# Mutations in a minibinder against a Leptospira AhpC/TSA antioxidant enzyme

Target, the Leptospira AhpC/TSA antioxidant enzyme (possibly one domain of it): MKFLPESFETREAVGIHLRSKTILPCLPPRLSLLVFLRHSGCIFSREAIADLKEIFETCLSFPPILFFFPGNLGDCERFFEGVWKDACVVSDPETEFYQDLELKTANIIQLASPEVLIGTARAALKGHFYGIPGSNTLQMPGVFLVVRDRIVWEHRYRHIGDHPDWKNLPGVTLLPGPEFDPGVLPA

Starting binder: MTPAERRRQRAARKGQRQLFRTLIKNGIDYEFEEVVEIFKEAYGLPMSPAVVEAMALELKAELEAEAAQ

Predicted starting complex, target first:
Amino acid sequence: MKFLPESFETREAVGIHLRSKTILPCLPPRLSLLVFLRHSGCIFSREAIADLKEIFETCLSFPPILFFFPGNLGDCERFFEGVWKDACVVSDPETEFYQDLELKTANIIQLASPEVLIGTARAALKGHFYGIPGSNTLQMPGVFLVVRDRIVWEHRYRHIGDHPDWKNLPGVTLLPGPEFDPGVLPA
Amino acid sequence: MTPAERRRQRAARKGQRQLFRTLIKNGIDYEFEEVVEIFKEAYGLPMSPAVVEAMALELKAELEAEAAQ
Repeated sequence: MKFLPESFETREAVGIHLRSKTILPCLPPRLSLLVFLRHSGCIFSREAIADLKEIFETCLSFPPILFFFPGNLGDCERFFEGVWKDACVVSDPETEFYQDLELKTANIIQLASPEVLIGTARAALKGHFYGIPGSNTLQMPGVFLVVRDRIVWEHRYRHIGDHPDWKNLPGVTLLPGPEFDPGVLPA
Repeated sequence: MTPAERRRQRAARKGQRQLFRTLIKNGIDYEFEEVVEIFKEAYGLPMSPAVVEAMALELKAELEAEAAQ
């Protein structure tokens, strides 16, 4: 995928610390990291935010980060308040931006399997309906490096804990910040 | 130019080369003029189209040699 979908320019986005009503104007004209999270109950979502926060605050050269969260604004605000208050986050309760980037739902194919369909039909005949769990609980994460609307690198997860190496992103060279070690500056 | 500015410039050049290598390896087919704009915007450091083309030839040769191992 070479370009961000047109919806990143045209679809209204809500979230926290967003500078504009749509995604593209929220991105500075430089390399930016887009991080598509799983739901707030996922330990790997918390792990990613914590690791990225530490790198972002200790390295001057790390790109600006825009998170995507598969929940409503209220849940997004409550979640990020406890993990990274100053993060820029898009609230995407319908996972529309996830779908536009073709990020998979982890068990959609498994939920459509013959065994699952038979079990679902059996329960329905008994008067029970077990709905497919909300799509945001099955939503796979993703990571993208972009310049304006151009995708220059993408990481699609093989499993929910398959984070990229945040310290070795392509085209990102980490430079320590003087604010983090005022007694030692590299020559 | 200050030592800090030199350090940032070296990091930007290293970043440009790594990014371009990734684009080529993953088959993302940007024109050389588009790569020039990507480098200018992403890193604030221009690179002439002639230098971009020379770098592309180097990177393609390196990636071919790695694939042959």

All structures and outcomes below are computed predictions, not laboratory measurements.

Round 1. The binder receives I28T+Y30E+A42Y. Its loop residue I28 grazes target K2, I151 and V152, while Y30 lies against target K2 and R150 and hydrogen-bonds to the backbone of K2 and I151. A42, in helix 2, meets target L31 and V147. Judged against the starting design, the variant's predicted hold is far looser, and it is discarded. No reliable bound arrangement emerges. Losing the tyrosine's contacts or crowding a ring into an alanine's space could be responsible.

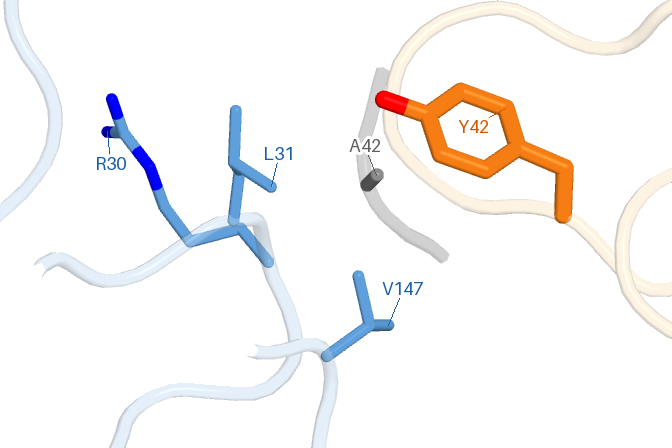
A42Y is overlaid on the earlier pose near target R30, L31 and V147, with the old side chain gray, the new one orange and target residues blue. Dashes in these pictures mark polar contacts in a single prediction; the text follows the consensus of the predictions, so the two can differ.

Round 2. In R7E+L19H+E41P, R7 and L19 of helix 1 brush target L175 and contact target V152, respectively, and E41 of helix 2 forms a salt bridge with target R148. Predicted binding is severely impaired, so the starting design stays. The variant cannot be placed with confidence. Proline may distort helix 2, and histidine may be too polar for its valine neighbor.

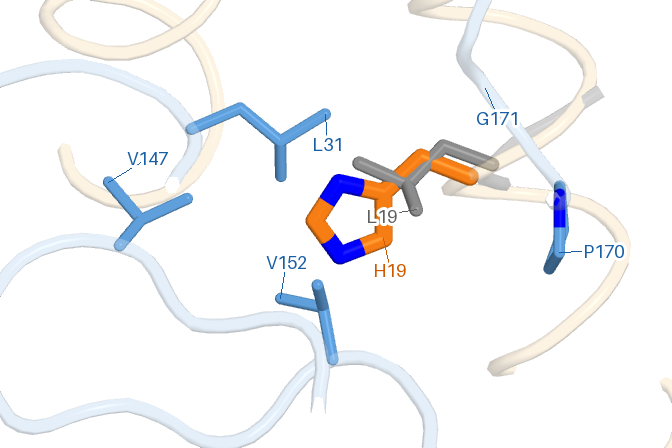
L19H is overlaid on the earlier pose among target L31, V147, V152, P170 and G171.

Round 3. I28E+D29W+E41W alters the lightly touching I28, the D29 whose backbone hydrogen-bonds to target K2, and the E41 paired with target R148. It would seem that these mutations leave predicted affinity much lower, and none is kept. With no credible complex to inspect, the effects of a new loop charge and two bulky tryptophans cannot be separated.

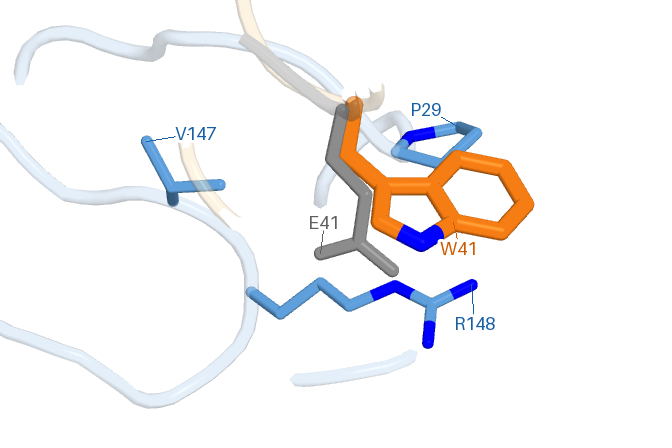
E41W is shown with target P29, V147 and R148.

Round 4. I28D+E41I puts an acid where I28 skims target K2, I151 and V152, and a hydrocarbon where E41 pairs with target R148. The prediction is that binding is sharply down, and the starting design stands. No dependable pose is found, so contacts cannot show whether one mutation or the combination is at fault.

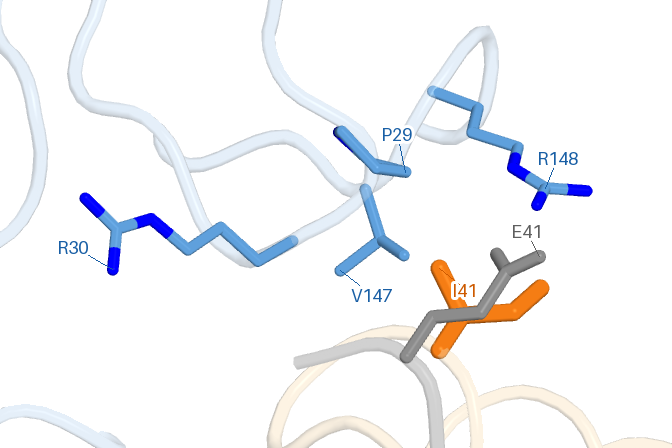
E41I is shown with target P29, R30, V147 and R148.

Round 5. R7Y+R8M+L23Y lies entirely in helix 1, where both arginines lightly touch target L175 and L23 rests on target V152. Relative to the best design so far, the modelled grip is far looser, and the variant is dropped. Its position on the target is unresolved. The tyrosine hydroxyl at position 23 may be awkward beside valine, but the loss of the arginines could also matter.

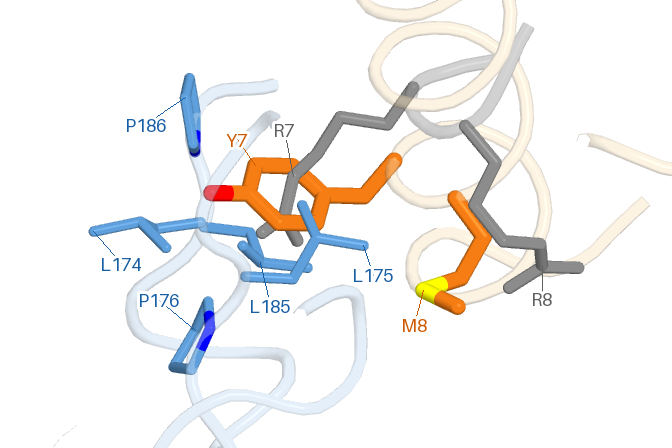
R7Y and R8M appear with target L174, L175, P176, L185 and P186.

Round 6. K14Y+L23N+Y43Q replaces K14, which grazes target T173, L23, which covers target V152, and Y43, which lies on target G171 and hydrogen-bonds to its backbone. In terms of predicted binding, the variant is greatly impaired and is set aside. It has no convincing docked structure. Asparagine and glutamine plausibly lack the nonpolar surface that leucine and the tyrosine ring supply.

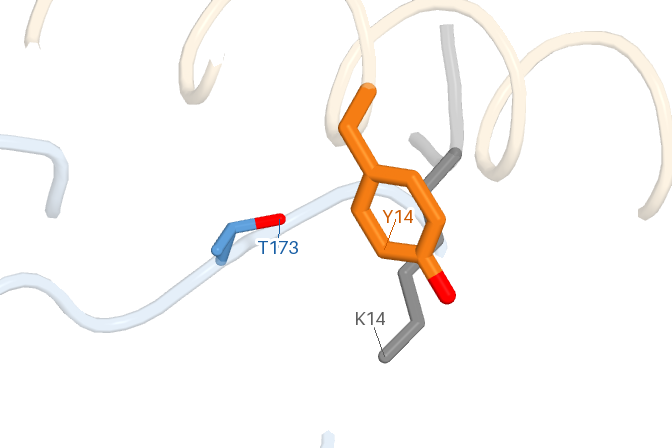
K14Y is drawn beside target T173.

Round 7. In G15A+I28D, G15 of helix 1 makes only glancing contact with target G171 and T173, as I28 does with target K2, I151 and V152. The pair appears to leave computed affinity lower and is not retained. A15 settles against target G171 and V172, but D28 keeps only a faint touch on target K2. Binder D29 loses its hydrogen bond to target K2, and Y30 loses its bonds to target K2 and I151. Disturbance of this loop may outweigh the added packing.

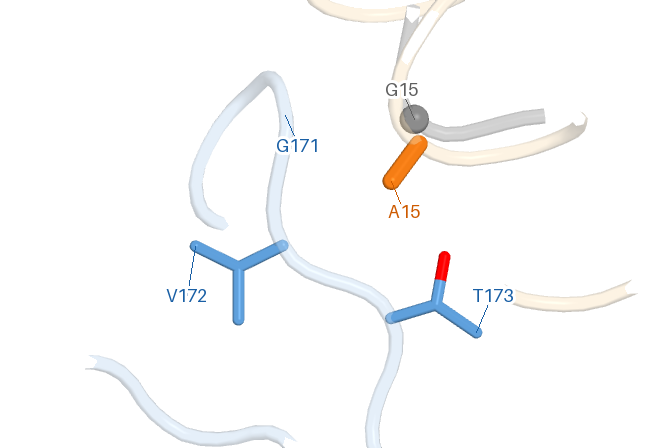
G15A is shown with target G171, V172 and T173.

Round 8. K14E+Y30L+E34D changes K14, near target T173, Y30, bonded to the target backbone at K2 and I151, and E34 of helix 2, salt-bridged to target K2 and R150. The computed call is that binding is far down, leaving the starting design in place. No trustworthy pose results. Leucine cannot make the tyrosine's side-chain hydrogen bonds, and the shorter aspartate may not reach the basic residues.

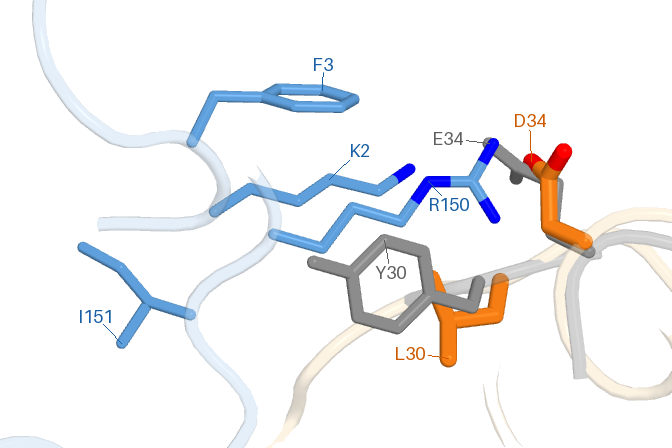
Y30L and E34D are overlaid on the earlier pose near target K2, F3, R150 and I151.

Round 9. In A11L+E34N+E41D, A11 of helix 1 sits against target T173 and L175, with a backbone hydrogen bond to T173. E34 pairs with target K2 and R150, and E41 with target R148. Against the best design so far, the expected hold is much looser, and the mutations are rejected. The binding geometry is uncertain. Crowding at position 11 and loss of charge at position 34 are both plausible causes.

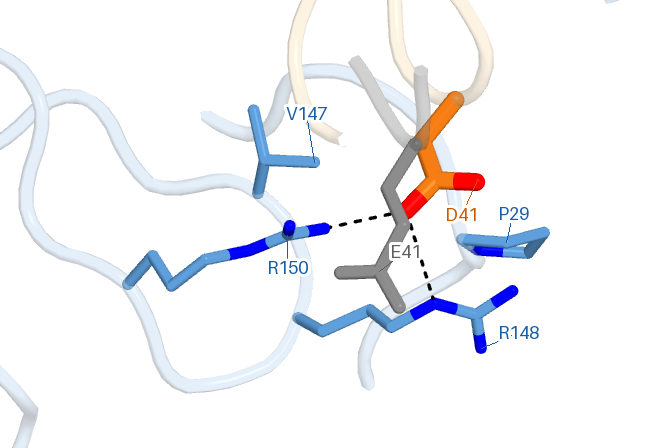
E41D appears with target P29, V147, R148 and R150.

Round 10. L19V+E34F+E41L shortens L19, which contacts target V152, and removes the glutamates that pair with target K2, R150 and R148. Modelled binding is heavily impaired, and the starting design remains. No well-defined complex forms. As in rounds 8 and 9, E34 is replaced, which suggests that its salt bridges matter, although it never changes alone.

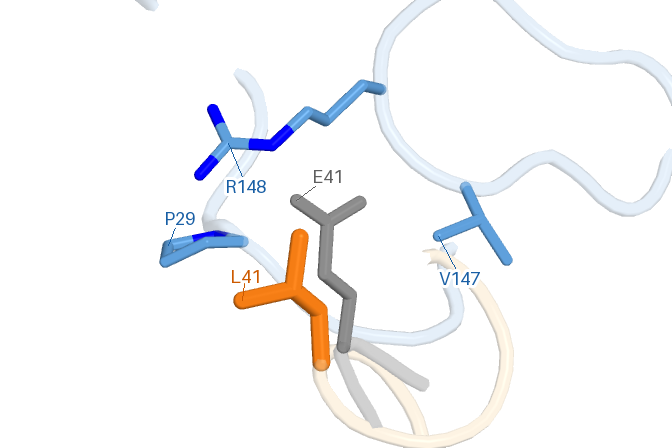
E41L is overlaid on the earlier pose beside target P29, V147 and R148.

Round 11. L23F+L45D enlarges L23, which rests on target V152, and puts a charge in place of L45, a helix 2 residue with no persistent target contact. It would seem that the pair leaves predicted affinity higher, and it becomes the best design so far. F23 retains target V152 and also reaches M1, while D45 finds no steady partner. Binder R7 and L19 gain contacts with target L175 and P170, respectively, and the G15 backbone bonds to target T173. Binder D29 and Y30 lose their bonds to target K2. The larger, wholly nonpolar ring probably helps, though L45D may contribute.

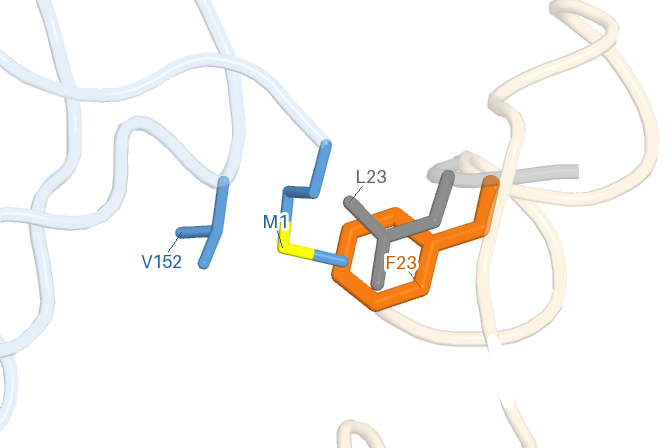
L23F is shown with target M1 and V152.

Round 12. A12V+E41I+P46F is made on this new design. Neither A12 in helix 1 nor P46 in helix 2 touches the target steadily, and E41 still pairs with target R148. The prediction is that binding is up, and all three mutations are carried forward. The binder shifts, with I41 lying against target P29, R30, V147 and R148, F46 reaching target S61, T173 and L175, and V12 grazing T173. Binder T22, I28 and I38 gain packing against target W153, K2 and V147, respectively, while helix 1 loses its backbone bonds to target T173 and the R7 contact with target L175. Broader nonpolar contact seems to outweigh the lost polar bonds. E41I also occurs in round 4, so its value likely depends on the accompanying mutations.

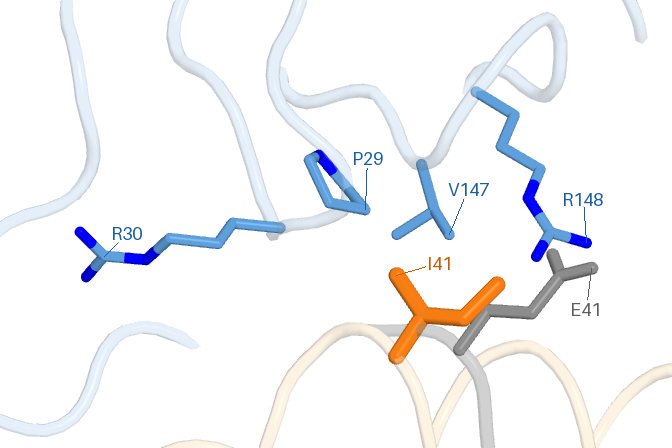
E41I is drawn among target P29, R30, V147 and R148.

Round 13. In Q18N+D29N, Q18 of helix 1 lies on target P170 and hydrogen-bonds to the backbone of target G171, while D29 now only brushes target K2. Judged against the best design so far, the predicted hold is looser, and neither mutation is kept. N29 gains a backbone hydrogen bond to target K2. N18 still touches target P170 but no longer bonds to G171, probably because asparagine is one methylene too short.

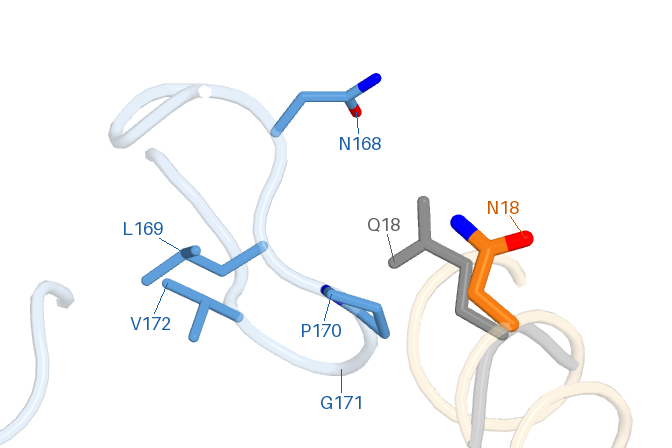
Q18N appears with target N168, L169, P170, G171 and V172.

Round 14. T22I+E33Q changes T22, which sits in helix 1 against target W153, and E33, a helix 2 residue without lasting target contact. Predicted binding is badly impaired, so the round 12 design stays. No reliable placement is obtained, and the earlier contacts do not explain so large a loss.

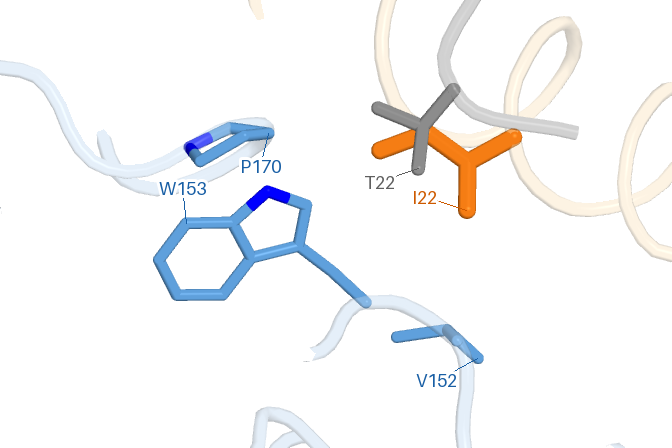
T22I is shown with target V152, W153 and P170.

Round 15. G15A+I38L adds a methyl to G15, which skims target G171, and reshapes I38, which lies in helix 2 against target V147, R150 and V152. These mutations appear to leave modelled affinity much lower and are discarded. The bound structure is unresolved. Leucine's different branching may fit poorly at position 38, but this variant does not isolate it.

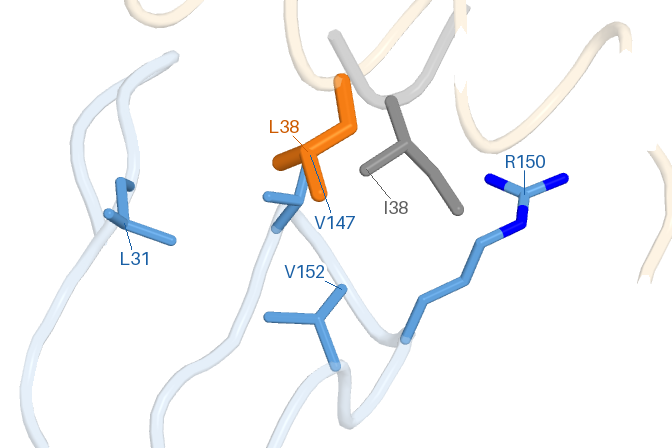
I38L is overlaid on the earlier pose among target L31, V147, R150 and V152.

Round 16. In G15A+T22I+I28D, G15 lightly touches target G171, T22 contacts target W153, and I28 leans on target K2. The computed call is that binding is up, and the variant is adopted. A15 packs against target G171, I22 spans target W153 and P170, and binder A42 regains target L31. D28 only grazes target K2. Added nonpolar contact along helix 1 is the likeliest explanation. Each of these mutations also occurs in an earlier losing variant, so a poor combination does not rule out its members.

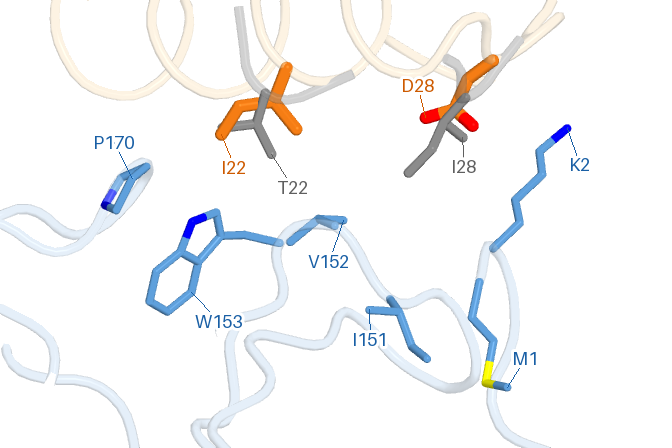
T22I and I28D are drawn with target M1, K2, I151, V152, W153 and P170.

The best design overall is that of round 16, carrying A12V+G15A+T22I+L23F+I28D+E41I+L45D+P46F. It is predicted to bind far better than the starting design, and its interface is modelled with confidence.

Final binder: MTPAERRRQRAVRKAQRQLFRIFIKNGDDYEFEEVVEIFKIAYGDFMSPAVVEAMALELKAELEAEAAQ

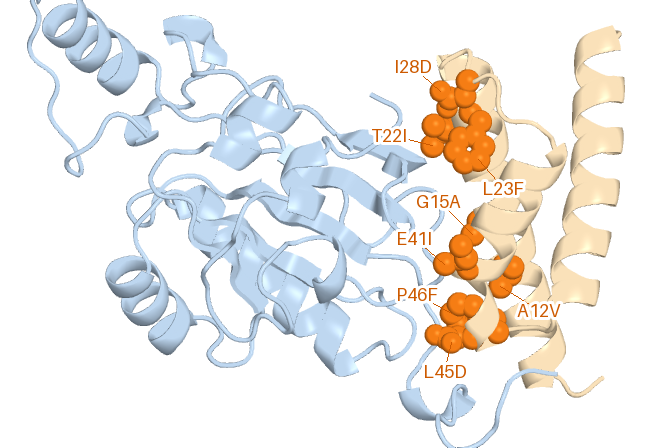
The whole final complex is shown with the target pale blue, the binder pale orange and side chains that differ from the start as orange spheres.

The predictions favor a binder that lays closely fitting nonpolar side chains on this target from two helices. On helix 1, these are a small A15 against target G171, a branched I22 across target W153 and P170, and L19 and an aromatic F23 over target V152. On helix 2, branched I38 and I41 cover target V147 and its surroundings, a small A42 meets target L31, and an aromatic F46 reaches target S61, L175 and F180.

The favored polar groups have the reach or charge to match their partners. Binder Q18 and Y43 hydrogen-bond to the backbone of target G171. Acidic D29, E34 and D45 pair with target K2, R150 and R30, respectively, while R7 pairs with target E179 and Y30 lies against target K2. The salt bridge to target R148 can be traded for packing.

The predictions disfavor variants that shorten binder Q18, replace Y30, E34, I38 or Y43, put polar groups at positions 19 or 23, add bulk at positions 11 or 42, or place proline at position 41. Because every round changes several residues, these cautions apply most firmly to the combinations tried.